Target, NADH-quinone oxidoreductase subunit NuoE: MHIPEDNPQYKALKREIIRYRRKPGPLIQVLHRAQEIFGYLPKEVQFFVAKELNVPLSSVYGVVTFYNFFRTEPVAKHIINICMGTACHVKGAANVAEALSRELGIKIGETTEDKMFTLSTARCFGACGLAPVMMINDEVYGKLTPEKAVEIVKKYREEHGGA

Starting binder, an 86-residue minibinder: GVERELERLMRRYARLSEDDYEEKLRVAREFYRKLREVLGEREARRMKRRADREFERHRRRGDPYQAMNALFQKMYRGMLEIRRRQ

This is the structural model for those sequences.
């Protein structure tokens, strides 16, 4: 399984792995942080954690499937994560978040009634050169304006909204 | 029979070192699988929810790792339920 090096969610997770690597019980702590960053723990993320911590994938899967807190399926079809780190905030991430909240009719942390979108924020993805940035699932969208962000989300809605 | 198998699993869990969470969870998963075979799905789920509540408690304290230390006591409660039925 191949993981893109430039993905800001994976960059953020790598920093958490380095942070916890020397502490007791790094696997569970890293998986907790991974779920905050990605919204859930797909197999790609589980593999990345296993590789970076040098633990068997079966150990990662064992933790993820034992405790009900961990999710291997997303809450919504599309998870929108807006970077709210310091650099993104300075460059207007809050305006992007507000525009998306208005477009989707939900607040940050909520999921649309049709389960199509979850609107979320996360700490820095490590993509500050692209700020303001958001991710929808594993796709990165940078140099956002409120209008661009709404346009992107509308395209996702059109692609899936009629079905 | 089943009670002796569950006791064997609990002893194995208790002997594992603090950081051997991979083997601890493998043993715990087998323990709860055996509970399901004896008590049925509903009761086994009830017992497992106790372990999930302990995980949530420790997670909120910023230390989800400690849920592994508490898991033994939740497994023991499942054993007591088996003994009560027999």
């Amino acid at each position: 399984m191949h993981i893109p090096e430039d993905n800001p969610q994976y960059k953020a997770l790598k920093r958490e792995i380095i942070r916890y690597r020397r502490k007791p019980g790094p696997l569970i702590q890293v998986l907790h942080r991974a779920q905050e960053i990605f919204g859930y723990l797909p197999k790609e993320v589980q593999f990345f954690v296993a590789k970076e911590l040098n633990v068997p994938l079966s150990s990662v899967y064992g933790v993820v499937t034992f405790y009900n807190f961990f999710r291997t399926e997303p809450v919504a079809k599309h998870i929108i994560n807006i970077c709210m780190g310091t650099a993104c905030h300075v460059k207007g991430a809050a305006n992007v978040a507000e525009a998306l909240s208005r477009e989707l009719g939900i607040k940050i942390g909520e999921t649309t009634e049709d389960k199509m979108f979850t609107l979320s924020t996360a700490r820095c993805f490590g993509a500050c050169g692209l700020a303001p940035v958001m991710m929808i699932n594993d796709e990165v969208y940078g140099k956002l304006t409120p209008e661009k962000a709404v346009e992107i989300v509308k395209k996702y809605r059109e692609e899936h909204g009629g079905a | 029979g089943v009670e002796r198998e569950l006791e064997r699993l609990m002893r194995r869990y208790a002997r594992l070192s603090e950081d051997d969470y991979e083997e601890k969870l493998r043993v715990a998963r087998e323990f709860y699988r055996k509970l399901r075979e004896v008590l049925g799905e509903r009761e086994a789920r009830r017992m497992k929810r106790r372990a999930d509540r302990e995980f949530e408690r420790h997670r909120r304290r910023g230390d989800p790792y400690q849920a592994m230390n508490a898991l033994f006591q939740k497994m023991y409660r499942g054993m007591l339920e088996i003994r009560r039925r027999q």

All structures, and the effects of all sequence changes, are computed predictions rather than measurements.

The first trial makes R59M in helix 3 of the binder, which initially has no reliable docking position. The variant is a keeper, predicted to bind far better, and becomes the working design. M59 forms a backbone hydrogen bond to target H32 and packs against target H32, F69 and F70. These rings probably suit a flexible, nonpolar side chain better than a charged one.

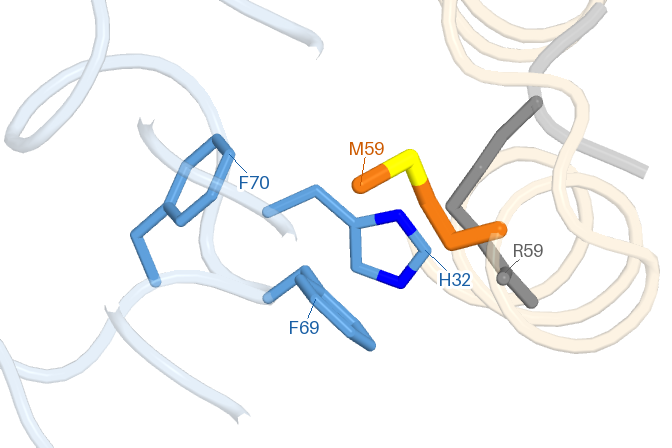
R59M beside target H32, F69 and F70, with the old side chain gray, the new one orange and target residues blue. The close-ups each come from a single predicted structure, whose polar contacts are dashed; only those that persist from model to model count as bonds in the text.

The next trial pairs D19L, at a loop residue resting on target P24, with E22Y, at a helix 2 residue grazing target S59. The pair pushes predicted binding sharply downward and is discarded. L19 only brushes target G25 and P26, while Y22 stays marginal. Despite new contacts elsewhere, binder L25, R29 and F55 lose aromatic partners, suggesting that removing the two acids shifts the interface.

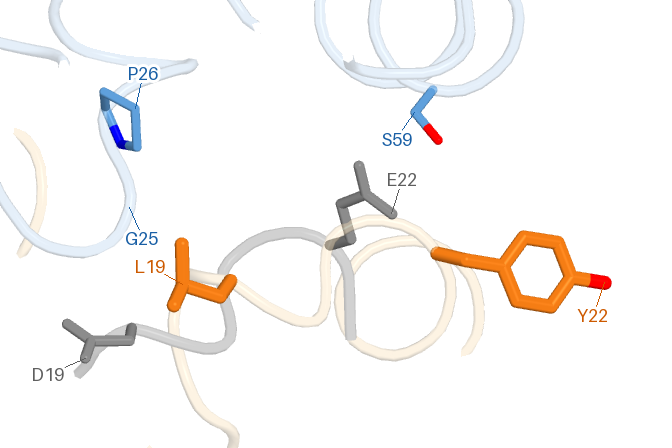
D19L and E22Y near target G25, P26 and S59, with the old binder laid onto the new pose.

A28M replaces a helix 2 alanine that packs against target F66. One would expect this variant to bind more weakly than the working design, and it is dropped. M28 still meets target F66, but binder F55 loses target I28 and binder M68 loses target Y67. The longer side chain may hold the surfaces apart.

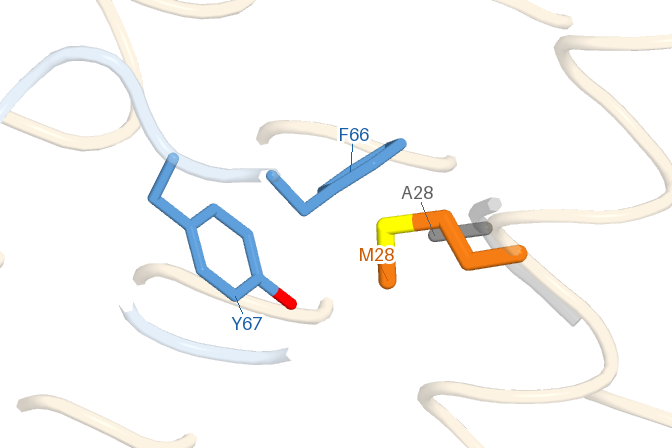
A28M beside target F66 and Y67.

A28L changes the same alanine, together with E56D, at a helix 3 residue lying against target F69. The model indicates severely impaired binding, so neither is kept. No dependable pose remains. Crowding at position 28 would fit the methionine result, although E56D may contribute.

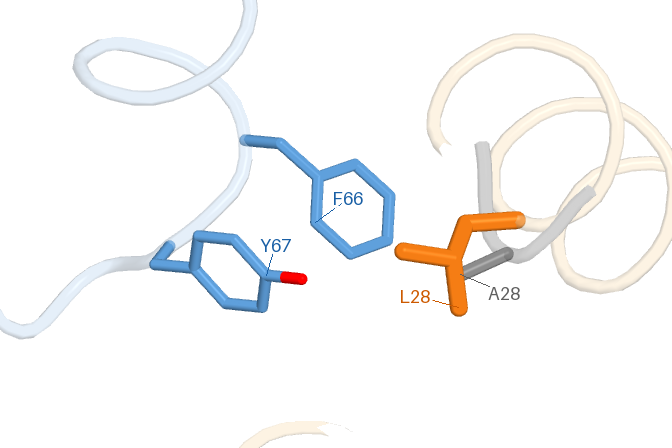
A28L beside target F66 and Y67.

M59Y replaces the methionine on target H32, F69 and F70, while Y65D removes a helix 4 tyrosine that hydrogen-bonds to the backbone of target P24 and G25. The pair greatly weakens predicted binding and is rejected. Docking becomes uncertain, perhaps because a rigid ring fits poorly at 59 or aspartate cannot match the tyrosine's reach at 65.

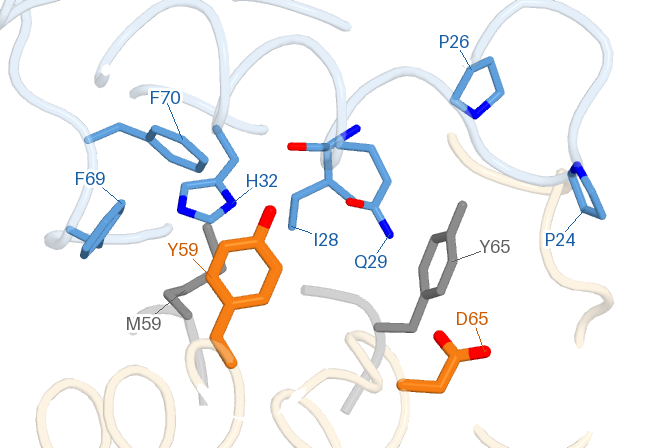
M59Y and Y65D laid onto the earlier pose, near target P24, P26, I28, Q29, H32, F69 and F70.

L25Y alters a helix 2 leucine touching target G62, V63, F66 and Y67, and P64I a helix 4 proline touching target I28 and Q29. The prediction is an improvement, and both enter the working design. Y25 preserves the leucine's packing and adds hydrogen bonds to the backbone of target G62 and V63, while I64 retains target Q29. Binder Y21 and E22 gain contacts, though those with target F70 fade. The new hydrogen bonds are a plausible cause, but neither substitution is tested alone.

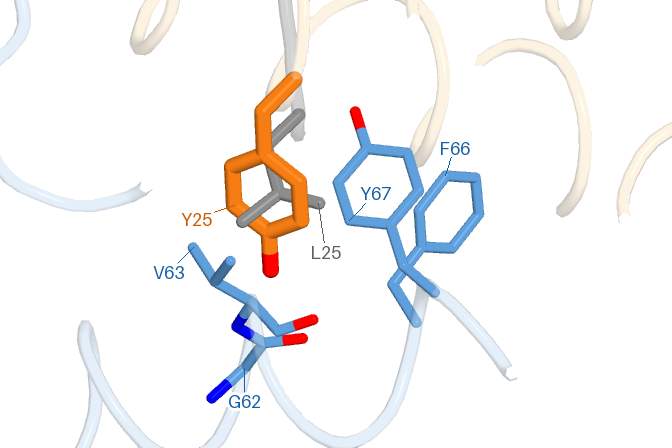
L25Y beside target G62, V63, F66 and Y67.

K48Q changes a helix 3 lysine that packs against target F66 and hydrogen-bonds to its backbone. The variant is dropped, being predicted to bind far worse. It has no well-defined pose. The shorter, neutral glutamine probably cannot replace lysine's long reach to a backbone carbonyl.

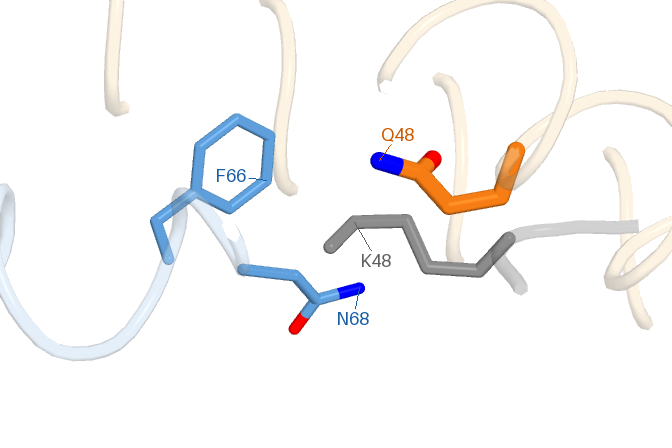
K48Q beside target F66 and N68.

E22H and R29G both fall in helix 2, where E22 now touches target G25 and L27, bonding to the latter's backbone, and R29 lies against target F66. Together they push modelled binding steeply downward and are set aside. H22 merely grazes target S59, and G29 scarcely reaches target F66. Glycine removes packing surface and may loosen the helix, although histidine could share responsibility.

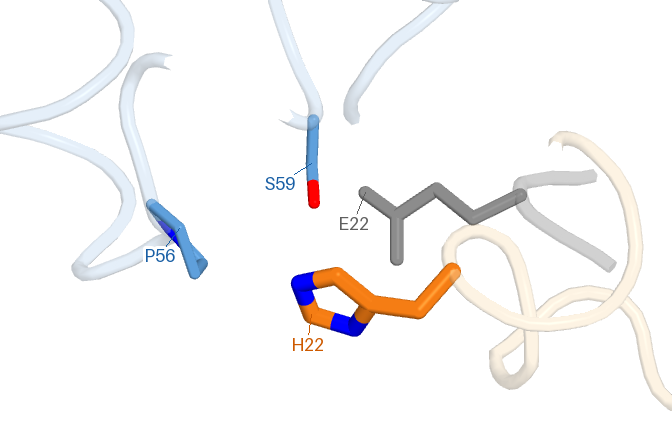
E22H near target P56 and S59, with the old binder laid onto the new pose.

Y25R replaces the tyrosine that bonds to target G62 and V63 and packs against target F66 and Y67. One would expect much weaker binding, and the tyrosine stays. The variant cannot be placed with confidence. Since leucine also docks here, the likely problem is burying a charge in a largely nonpolar site.

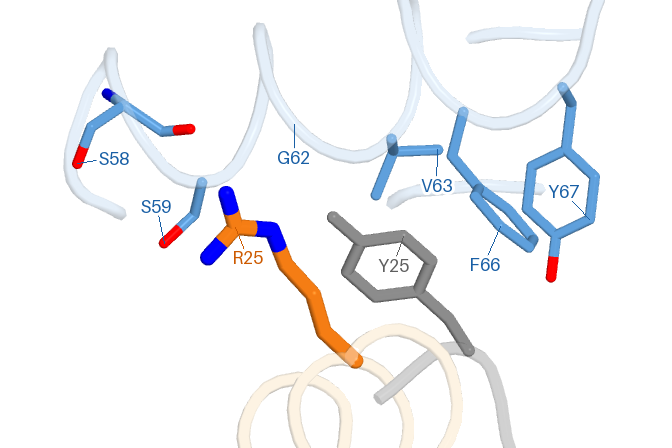
Y25R laid onto the earlier pose, near target S58, S59, G62, V63, F66 and Y67.

L71P substitutes a helix 4 leucine that rests on target F66 and Y67. The model indicates impaired binding, and the substitution is not retained. P71 makes no consistent target contact, and binder Y21 loses target I28 and Q29. Proline offers less nonpolar reach and may distort the helix.

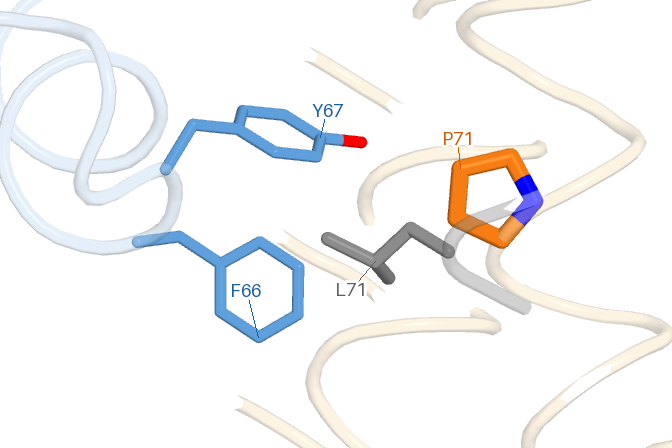
L71P beside target F66 and Y67.

A28G trims the alanine facing target F66, while F55I replaces a helix 3 ring contacting target I28, Y67 and F69. The pair weakens predicted binding and is discarded. G28 hardly meets target F66, and I55 has no stable partner. Both side chains may be too small to fill their spaces.

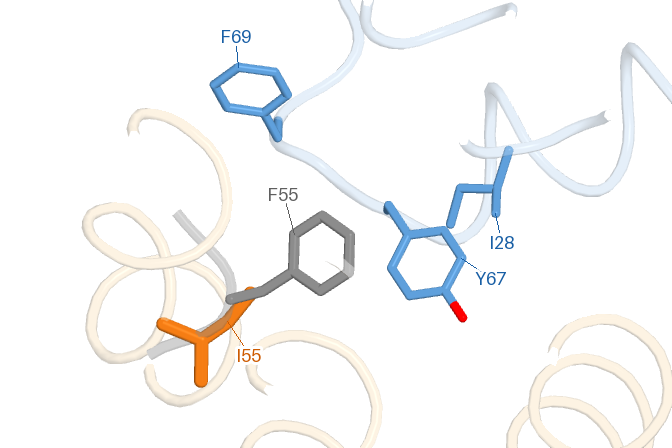
F55I beside target I28, Y67 and F69.

A28I and R29M change neighbors that both touch target F66. The prediction is a large impairment, so the working design stands. Both new residues still reach target F66, but binder L71 no longer does, and binder Y21 and E22 lose contacts. Excess bulk at 28 is again plausible, though not separable from the loss of arginine.

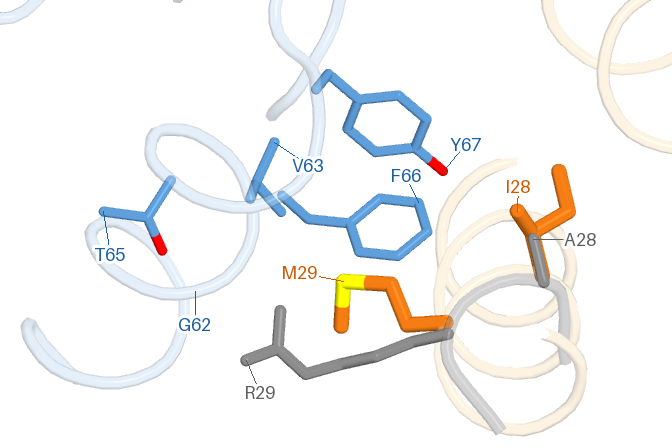
R29M and A28I near target G62, V63, T65, F66 and Y67.

K48N replaces the lysine bonded to target F66, and L71W the leucine on target F66 and Y67. This variant is dropped, with worse predicted binding. W71 keeps both aromatic partners and binder D52 gains a hydrogen bond to target N68, but N48 makes no lasting contact. As with glutamine, the amide may be too short; the effect of tryptophan is unresolved.

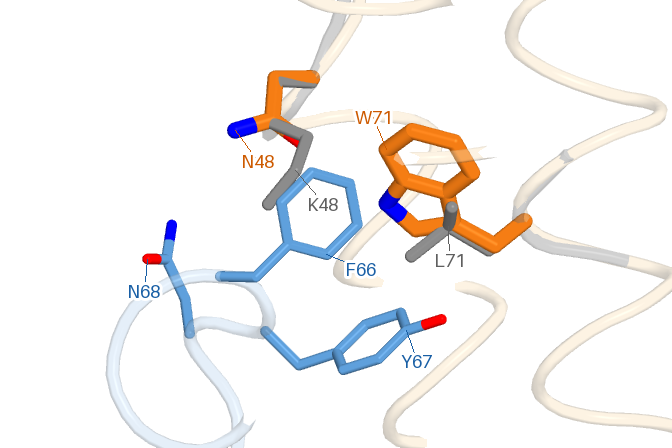
L71W and K48N beside target F66, Y67 and N68.

Y21A removes a helix 2 ring that packs against target I28 and Q29. Predicted binding hardly moves, and the working design keeps Y21. A21 only skims target G25 and I28, while binder M68 regains target Y67 and binder F55 loses target I28. The tyrosine's contacts appear dispensable.

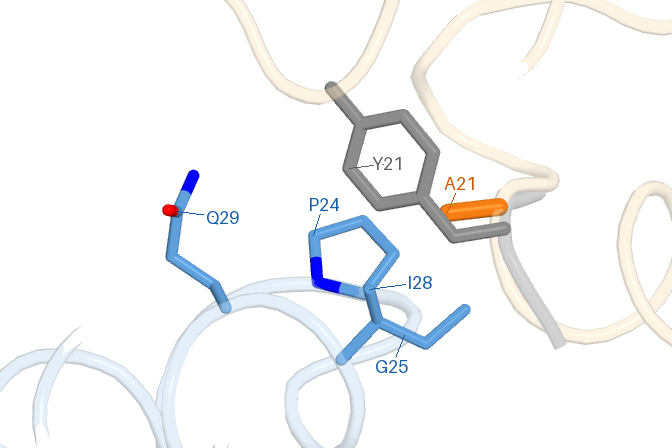
Y21A near target P24, G25, I28 and Q29.

E22D shortens the glutamate on target G25 and L27, and E56S the glutamate on target F69. One would expect tighter binding, and both are adopted. D22 keeps target G25 but gives up target L27, S56 still meets target F69, and binder D52 gains a hydrogen bond to the backbone of target N68. Smaller side chains may let the helices settle, but the contacts do not show which substitution helps.

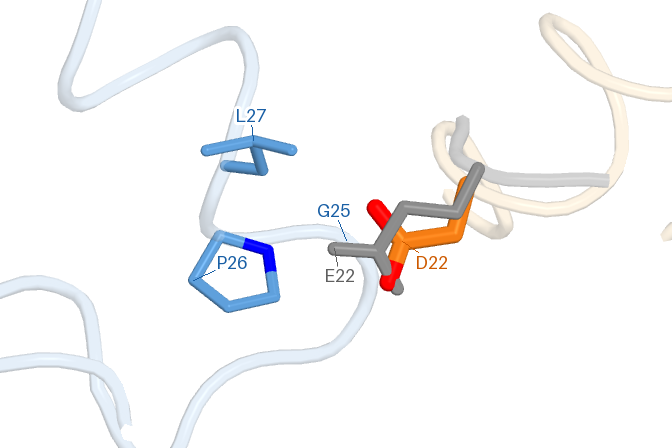
E22D beside target G25, P26 and L27.

The best design overall carries R59M, L25Y, P64I, E22D and E56S. It has a confidently modelled interface and is predicted to bind far better than the start.

Final sequence: GVERELERLMRRYARLSEDDYDEKYRVAREFYRKLREVLGEREARRMKRRADREFSRHMRRGDIYQAMNALFQKMYRGMLEIRRRQ

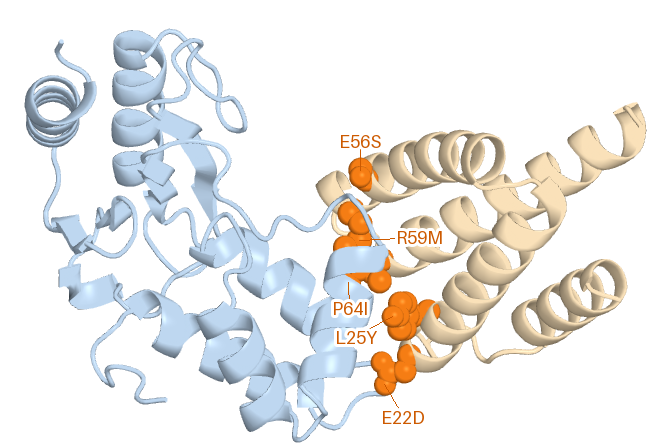
The final complex, with the target pale blue, the binder pale orange and side chains that differ from the start as orange spheres.

The predictions favor a binder that surrounds target F66, Y67 and F69 with mostly nonpolar side chains and hydrogen-bonds to the nearby backbone. Single substitutions support methionine at binder position 59, against target H32 and F69; lysine at 48, reaching the target F66 backbone; a small alanine at 28; and leucine over proline at 71. Position 25 favors an uncharged packing residue, with tyrosine also bonding to target G62 and V63. Paired substitutions suggest, less firmly, keeping R29, F55 and Y65 and using an acid at 22, serine at 56 and isoleucine at 64. Position 21 tolerates alanine. The predictions argue against bulk at 28, arginine at 25, shorter neutral residues at 48, and proline or, more tentatively, glycine in the contacting helices.